# Side-chain swaps in a minibinder against a Bacillales oxidoreductase protein

The target is an oxidoreductase molybdopterin binding domain-containing protein from Bacillales.

Target sequence: MNDVILITGAVTYQINLDPTVWIFDDRKREMSQWFPGVEGWGMQLGPFLENAQPDPKATHVICHQSTGNKVTISMDQARSAILRFSRDGKPIRPDGPALLYLADGSNVDQPIGYLTRLEVICAEKPLDDPK

Starting binder sequence: MELEEDDDKFLLRAEIDPITLINEKGRQEPAYDMVLDLYVKGGGPLKESELNSPNREIHELVESEEEAKRSFREYVEVLRRLADEDWEKLR

Computed backbone of the complex, before any changes:
Amino acid sequence: MNDVILITGAVTYQINLDPTVWIFDDRKREMSQWFPGVEGWGMQLGPFLENAQPDPKATHVICHQSTGNKVTISMDQARSAILRFSRDGKPIRPDGPALLYLADGSNVDQPIGYLTRLEVICAEKPLDDPK
Amino acid sequence: MELEEDDDKFLLRAEIDPITLINEKGRQEPAYDMVLDLYVKGGGPLKESELNSPNREIHELVESEEEAKRSFREYVEVLRRLADEDWEKLR
Repeated sequence: MNDVILITGAVTYQINLDPTVWIFDDRKREMSQWFPGVEGWGMQLGPFLENAQPDPKATHVICHQSTGNKVTISMDQARSAILRFSRDGKPIRPDGPALLYLADGSNVDQPIGYLTRLEVICAEKPLDDPK
Repeated sequence: MELEEDDDKFLLRAEIDPITLINEKGRQEPAYDMVLDLYVKGGGPLKESELNSPNREIHELVESEEEAKRSFREYVEVLRRLADEDWEKLR
């Protein structure tokens, strides 16, 4: 299990997210503050994403999973996302090191897990001129 | 899926990977991430070191492999019509 999640891509600074030390972070909050019935500790993704200084033209974040799958969300969704990093007082395994919850609660039953890398991209529209 | 166009003035490569896209309503949709790498040639074949550093890299989110192929051909056609001053901007 990799304990680090990388923020990469269309950013000025690559950021290493290390959920294993977030239990000592004053910004952590109980998940139930955002999503009633969800147990554990969470951390807002937005401040970390802002510290990476994403390209102003960034449109999406590709969530790379250790399973080989890729789940892509909008920058707006990423900025407001909540990363759950504790379950039953322990680090999240095997689907950790963190689970990504959308702020609107639409994926509380199936949060995005197995996170290894959050890749910021500037996606072009299919009909746009590539220049 | 991989696409390539090797021209006298450029090399355009594309890698098209399936993804799951989360729409504005939070619903999962199948889609593809097309990553286009453009290499500008200076006069002769590209060296291995030049292949490690594309002049431009573009992401397009598309709904199908057919859409990716169509978009790729459109990029190729645009590139074939560029004037010399436009190539200077891409280097």

All structures and all changes in binding described here come from computation, not measurement.

## 1. V78→Y

If the binder takes on V78→Y, its engagement with the target will likely be impaired relative to the starting design, which is the reference until a mutant improves on it. V78, in the binder's second helix, has no stable target contact. Tyrosine reaches target P130, but binder E60 loses its contact with target E124, so the larger ring may unsettle packing elsewhere.

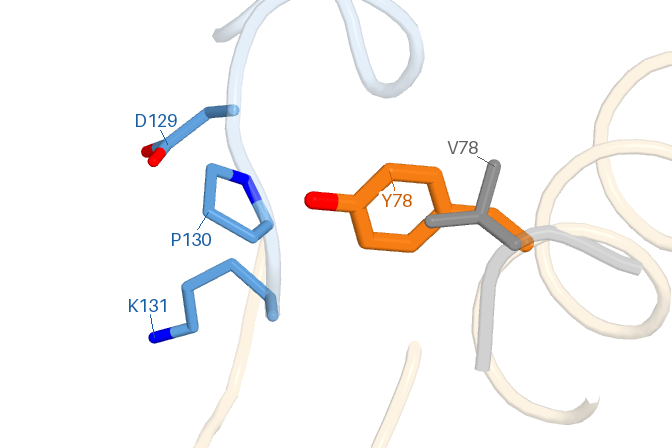
V78→Y near target D129, P130 and K131, with the old side chain in gray, the new one in orange and target residues in blue. In every panel, a dashed line is a polar contact in that particular model; the text goes by what most predictions agree on, which may be fewer bonds.

## 2. E24→R

For E24→R, the prediction is that binding holds. This binder loop residue only grazes target Q77 and D104, whether it is glutamate or arginine. It seems too peripheral for a charge reversal to matter, and the reference is unchanged.

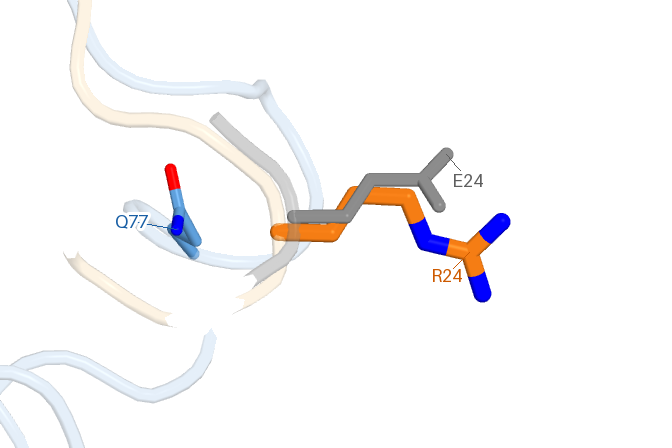
E24→R beside target Q77.

## 3. T20→I + I22→F

The affinity of the T20→I + I22→F mutant is estimated to be far lower than that of the reference. Both positions lie in the binder's second strand, whose backbone hydrogen-bonds to that of target K70 and T72. T20 also rests against target V71, and I22 against V71 and I73. The mutant cannot be placed reliably on the target. Added bulk may disrupt the strand pairing, although neither swap is tested alone.

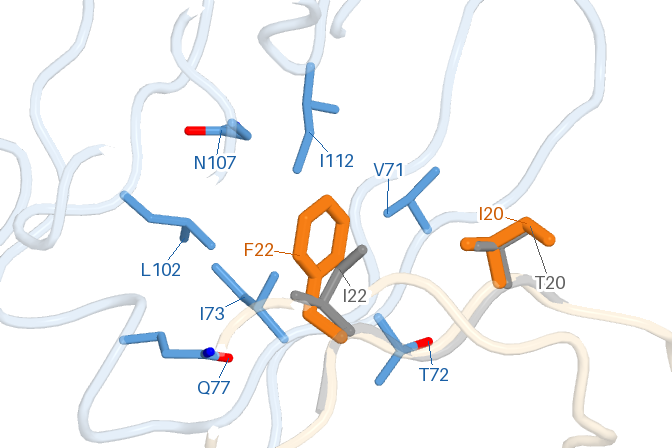
T20→I + I22→F with target V71, T72, I73 and L102.

## 4. L61→T

With L61→T, predicted affinity worsens sharply. L61, in the binder's fourth strand, lies against target H60 and A123, and no dependable model of the complex emerges with threonine in its place. A shorter, more polar side chain probably cannot supply the hydrophobic packing this site needs.

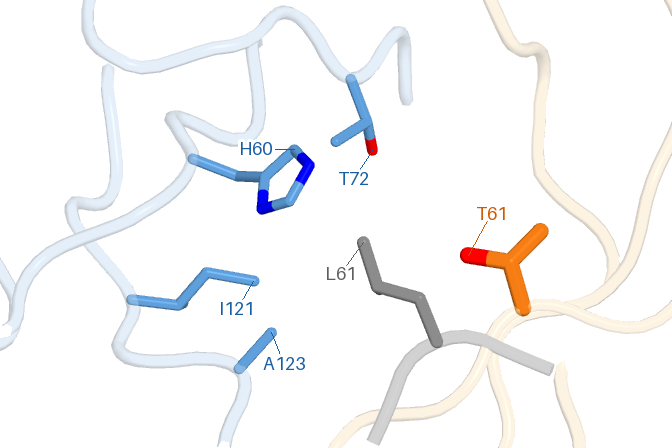
L61→T among target H60, T72, I121 and A123.

## 5. L21→Y + I22→S + Y75→V

Once L21→Y + I22→S + Y75→V is introduced, binding is expected to fall far below that of the reference. Binder L21 originally contacts target T72, I22 contacts target V71 and I73, and helical Y75 only brushes target E124. The mutant's binding mode is uncertain. Both mutants that replace I22 fare badly, which suggests that isoleucine fits here, but the accompanying swaps could also be responsible.

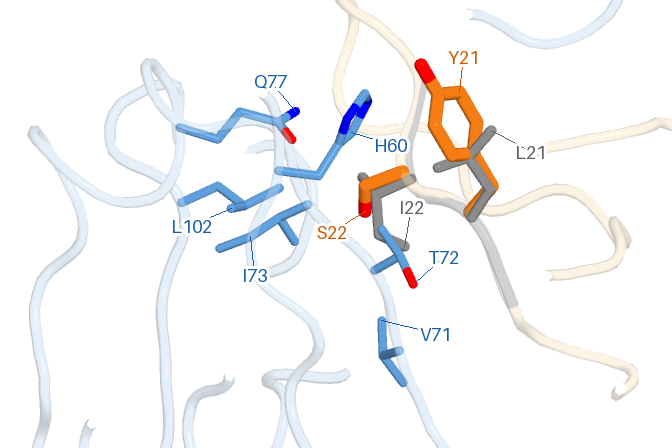
L21→Y + I22→S with target H60, V71, T72 and I73.

## 6. H59→R + E67→L + S71→M

If the binder undergoes H59→R + E67→L + S71→M, the complex is predicted to form about as readily. In the fourth strand, R59 keeps histidine's packing against target I121 and its backbone hydrogen bond to target E124, and adds a salt bridge to target E119. Neither new helix residue engages the target steadily. Binder D33 and L61 gain contacts with target K70 and I121, respectively, yet the additions bring no evident benefit and the swaps are not kept.

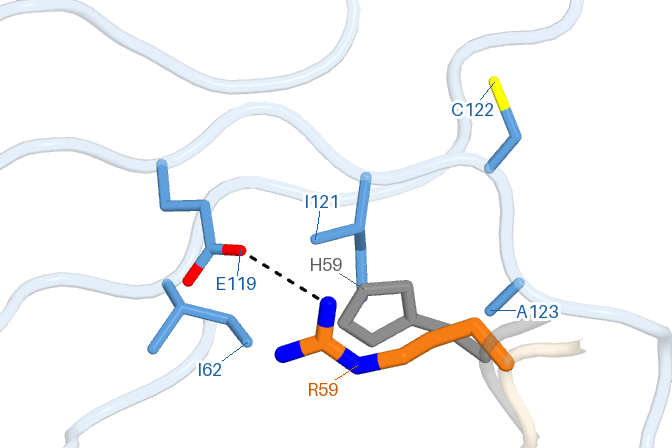
H59→R near target I62, E119 and I121.

## 7. Q28→R + V78→A

If the binder takes on Q28→R + V78→A, its engagement will likely be enhanced. Q28, in the third strand, scarcely reaches target Q110. The longer arginine lies against that residue and hydrogen-bonds to its backbone and side chain. Binder A78 only skims target P130, so arginine is the likelier contributor, though it is not tested alone. This mutant becomes the reference.

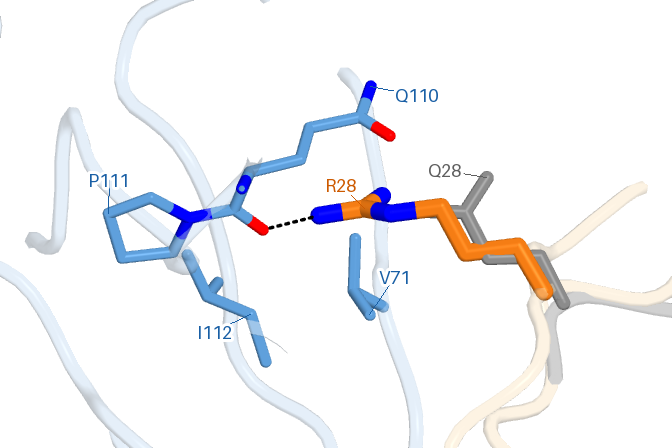
Q28→R beside target V71, Q110, P111 and I112.

## 8. H59→W + S71→F

The computed consequence of H59→W + S71→F is that binding worsens. W59 retains the histidine's contacts and extends to target I62, while F71 meets target P126 from the second helix. Binder D33 gains a salt bridge to target K70, but binder L61 separates from target A123. The bulky rings may make their contacts at the expense of this sensitive leucine.

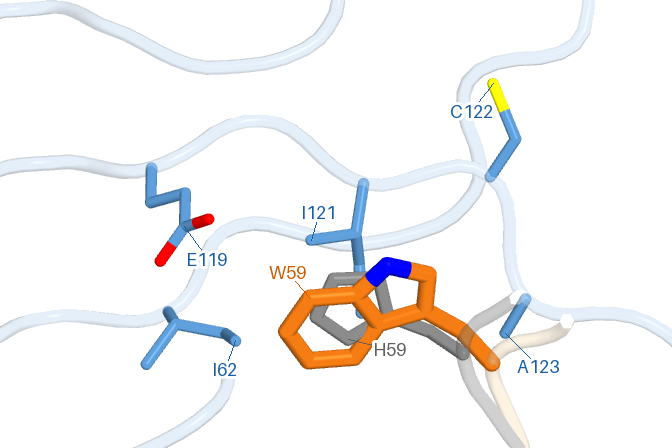
H59→W near target I62, I121 and A123.

## 9. E60→V

The E60→V mutant's affinity is estimated to exceed that of the reference. In the reference, this fourth-strand glutamate sits loosely beside target E124, K125 and P126. Valine packs against P126, and binder V62 joins it. Binder S71 also hydrogen-bonds to the backbone of target L127, and binder E74 meets target D128. A compact nonpolar group plausibly suits the proline and removes a negative charge near target E124. The swap is carried forward.

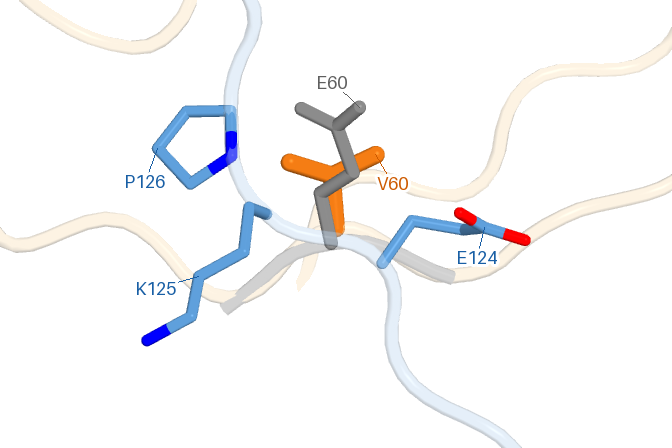
E60→V alongside target E124, K125 and P126.

## 10. R28→V + V60→I

With R28→V + V60→I, modelled affinity worsens. Valine at binder position 28 gives up the hydrogen bonds and packing with target Q110. I60 still touches target P126, but the contacts just gained by binder V62, S71 and E74 disappear. Either loss could account for the decline.

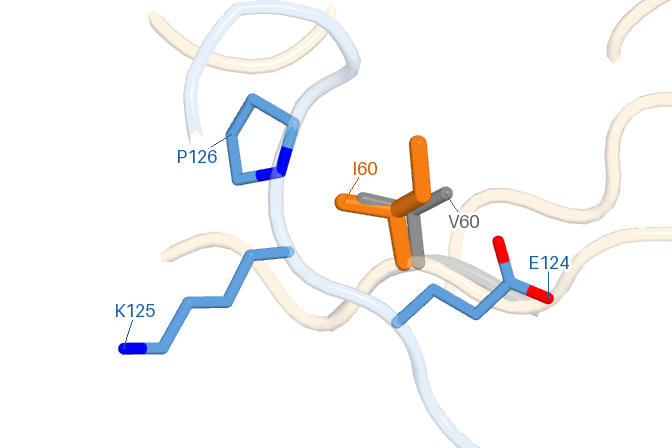
V60→I alongside target E124, K125 and P126.

## 11. D33→H + I58→Y + Y75→W

Once D33→H + I58→Y + Y75→W is introduced, binding is expected to increase. H33, in the third strand, settles against target I62, which aspartate hardly reached. Position 58, in the fourth strand, trades target E124 for L127. Where Y75 touched only L127, the broader tryptophan spans target E124 through L127.

Binder R56 also gains a hydrogen bond to the backbone of target K131, and binder L61 reaches target I121. Target P126 exchanges binder V60, V62 and S71 for E74 and W75. Aromatic coverage of this loop may explain the gain, but the swaps' effects cannot be separated. All three enter the reference.

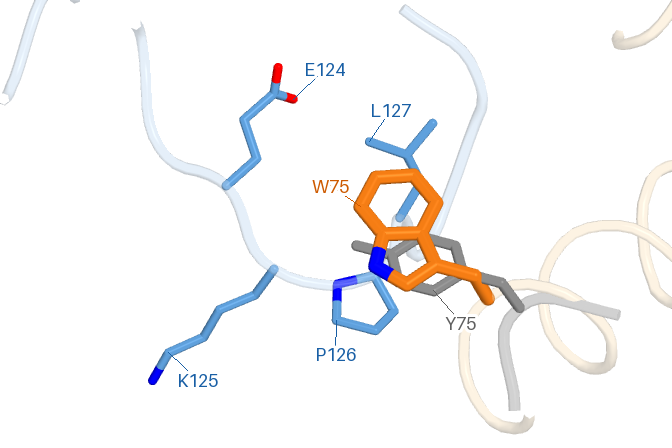
Y75→W with target E124, K125, P126 and L127.

## 12. L61→K + W75→L

If the binder undergoes L61→K + W75→L, the complex is predicted to form far less readily. Lysine loses the leucine's packing against target H60, I121 and A123, while L75 retains only target P126 and L127. Binder Y58 and V60 pick up P126, but binder H33, E74 and L82 lose contacts. Together with L61→T, this suggests that position 61 needs a hydrophobic side chain, though losing tryptophan may also matter.

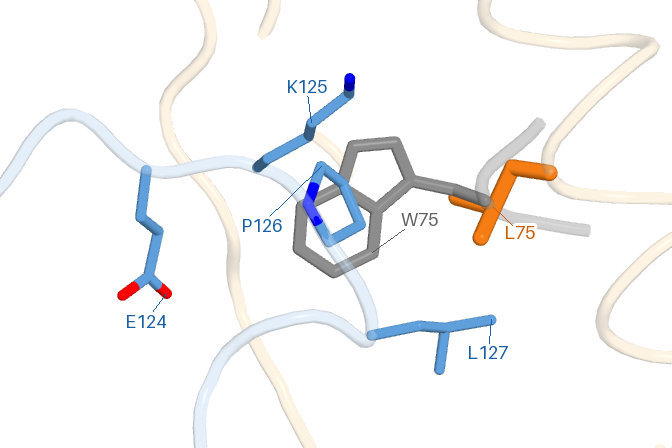
W75→L with target E124, K125, P126 and L127.

## 13. R28→K + E74→K + W75→L

If the binder takes on R28→K + E74→K + W75→L, its engagement will likely be impaired. K28 still hydrogen-bonds to target Q110 but lacks arginine's packing and bond to the backbone. In the second helix, position 74 shifts from target P126 to L127 and D129, and L75 holds only L127. Binder R56, L82 and L90 also release the target's P130–K131 end. Both regions lose contacts, so no single swap can be blamed.

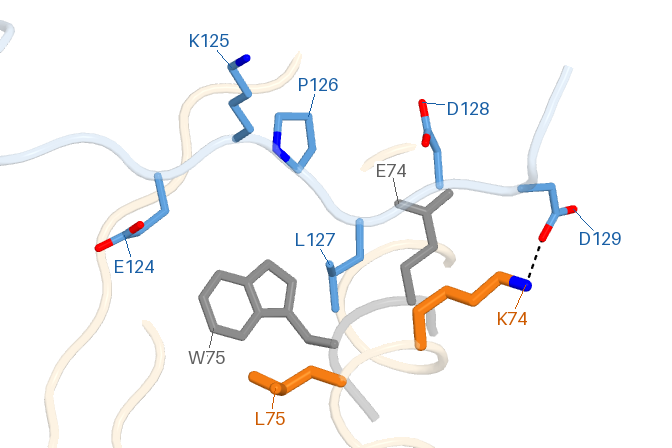
E74→K + W75→L along target residues E124 through D129.

## 14. E2→R + I16→V

For E2→R + I16→V, the prediction is that binding holds. These positions, in the binder's first and second strands, make no lasting target contact before or after. Binder Y58 gains target E124, while binder E74 and W75 lose packing around target K125 and P126, with little apparent net effect. The reference stands.

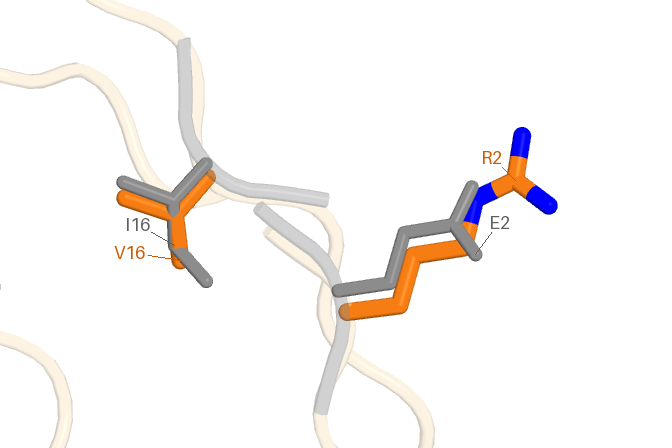
E2→R + I16→V, with no target residue near enough to draw.

## 15. R28→Y + K89→I

The affinity of the R28→Y + K89→I mutant is estimated to be lower than that of the reference. Tyrosine preserves packing with target Q110 and the hydrogen bond to its backbone, but not the one to its side chain, which may contribute to the decline. Position 89, in the third helix, has no stable contact in either form. Binder R56 and L90 also disengage from target K131 and P130, respectively.

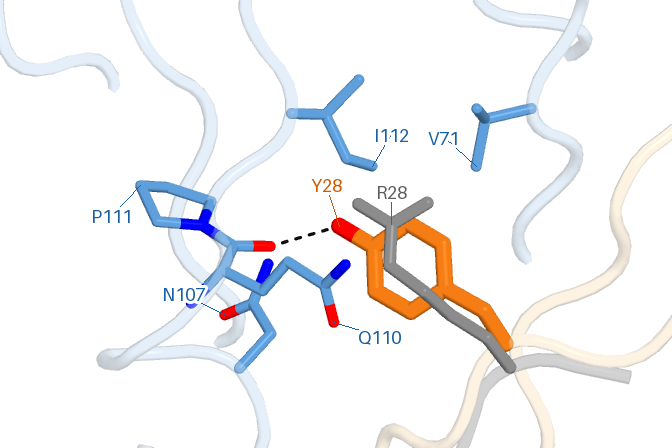
R28→Y near target N107, Q110, P111 and I112.

## 16. V62→T + L82→M

With V62→T + L82→M, computed affinity is maintained. Binder position 62 has no steady target partner as either valine or threonine. In a binder loop, methionine loses the contact of L82 with target P130. Binder R56, E74 and W75 shed contacts too, while Y58 gains target E124. Some contacts along the target's tail thus appear dispensable. Neither swap is retained.

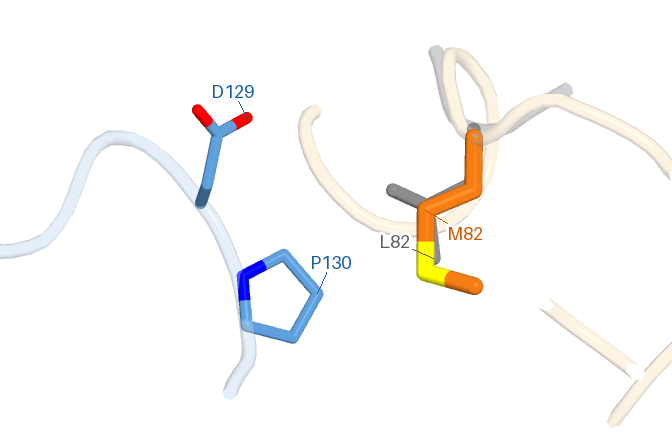
L82→M beside target D129 and P130.

## 17. H33→F

Once H33→F is introduced, binding is expected to decrease greatly. Phenylalanine keeps the contact with target I62 and extends to I121, which binder L61 no longer touches. Binder R56 and E74 also lose target K131 and P126. The larger, nonpolar ring may displace L61, but the contacts do not fully explain so large a drop.

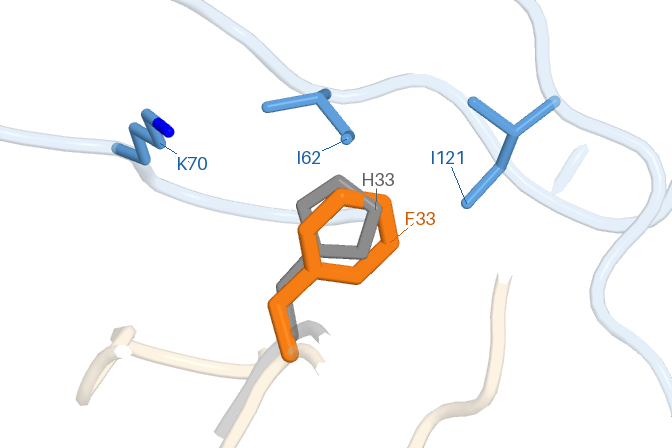
H33→F among target I62, K70 and I121.

## 18. E2→R + Y32→F + S64→T

If the binder undergoes E2→R + Y32→F + S64→T, the complex is predicted to form about as readily. These positions, in the first strand, third strand and a loop, have no persistent target contact in either design. Binder E74 and W75 again lose packing around target K125 and P126 without evident cost, and the reference is unchanged.

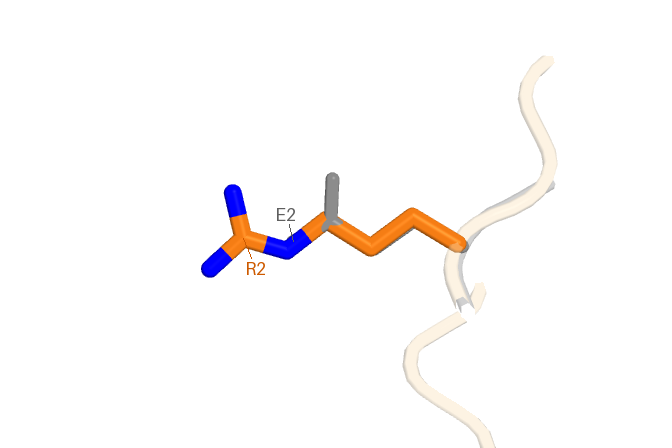
E2→R, with no target residue close enough to appear.

## The resulting design and the target's preferences

The best design is mutant 11, which carries Q28→R + D33→H + I58→Y + E60→V + Y75→W + V78→A. It is predicted to bind far better than the starting design, and its interface is modelled with confidence.

Final binder sequence: MELEEDDDKFLLRAEIDPITLINEKGRREPAYHMVLDLYVKGGGPLKESELNSPNREYHVLVESEEEAKRSFREWVEALRRLADEDWEKLR

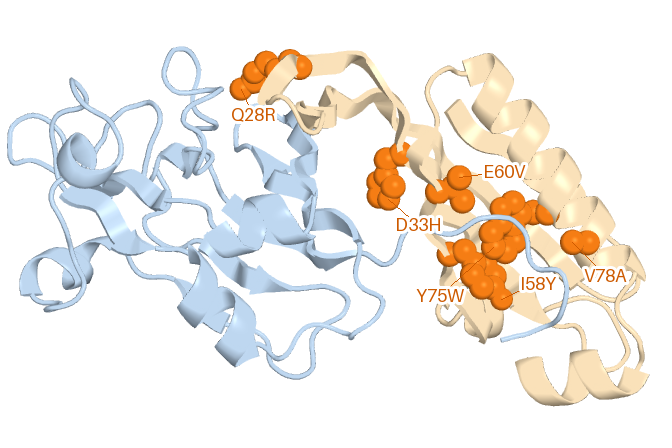
The final complex, with the target in pale blue, the binder in pale orange and side chains that differ from the start as orange spheres.

The predictions favor preserving the backbone pairing of binder T20 and I22 with target K70 and T72, and of binder H59 with target E124. Beside these bonds, they favor medium-sized aliphatic side chains: I22 against target V71 and I73 and, most clearly, L61 against target H60, I121 and A123.

Around this core, they favor arginine at binder position 28 for hydrogen bonding to target Q110, and histidine over phenylalanine at 33, beside target I62. Near the target's E124–L127 loop, valine is preferred to glutamate at binder position 60, although its direct contact does not persist in the final design. Aromatic Y58 and W75 cover that loop, but their support, like that for R28, comes from combined swaps.

The predictions disfavor polar or charged residues at binder position 61, tyrosine at 78, and the combinations that replace I22, R28 or W75 or put large rings at both 59 and 71. Swaps confined to the periphery change little, and an added contact can accompany weaker predicted binding when established packing is lost.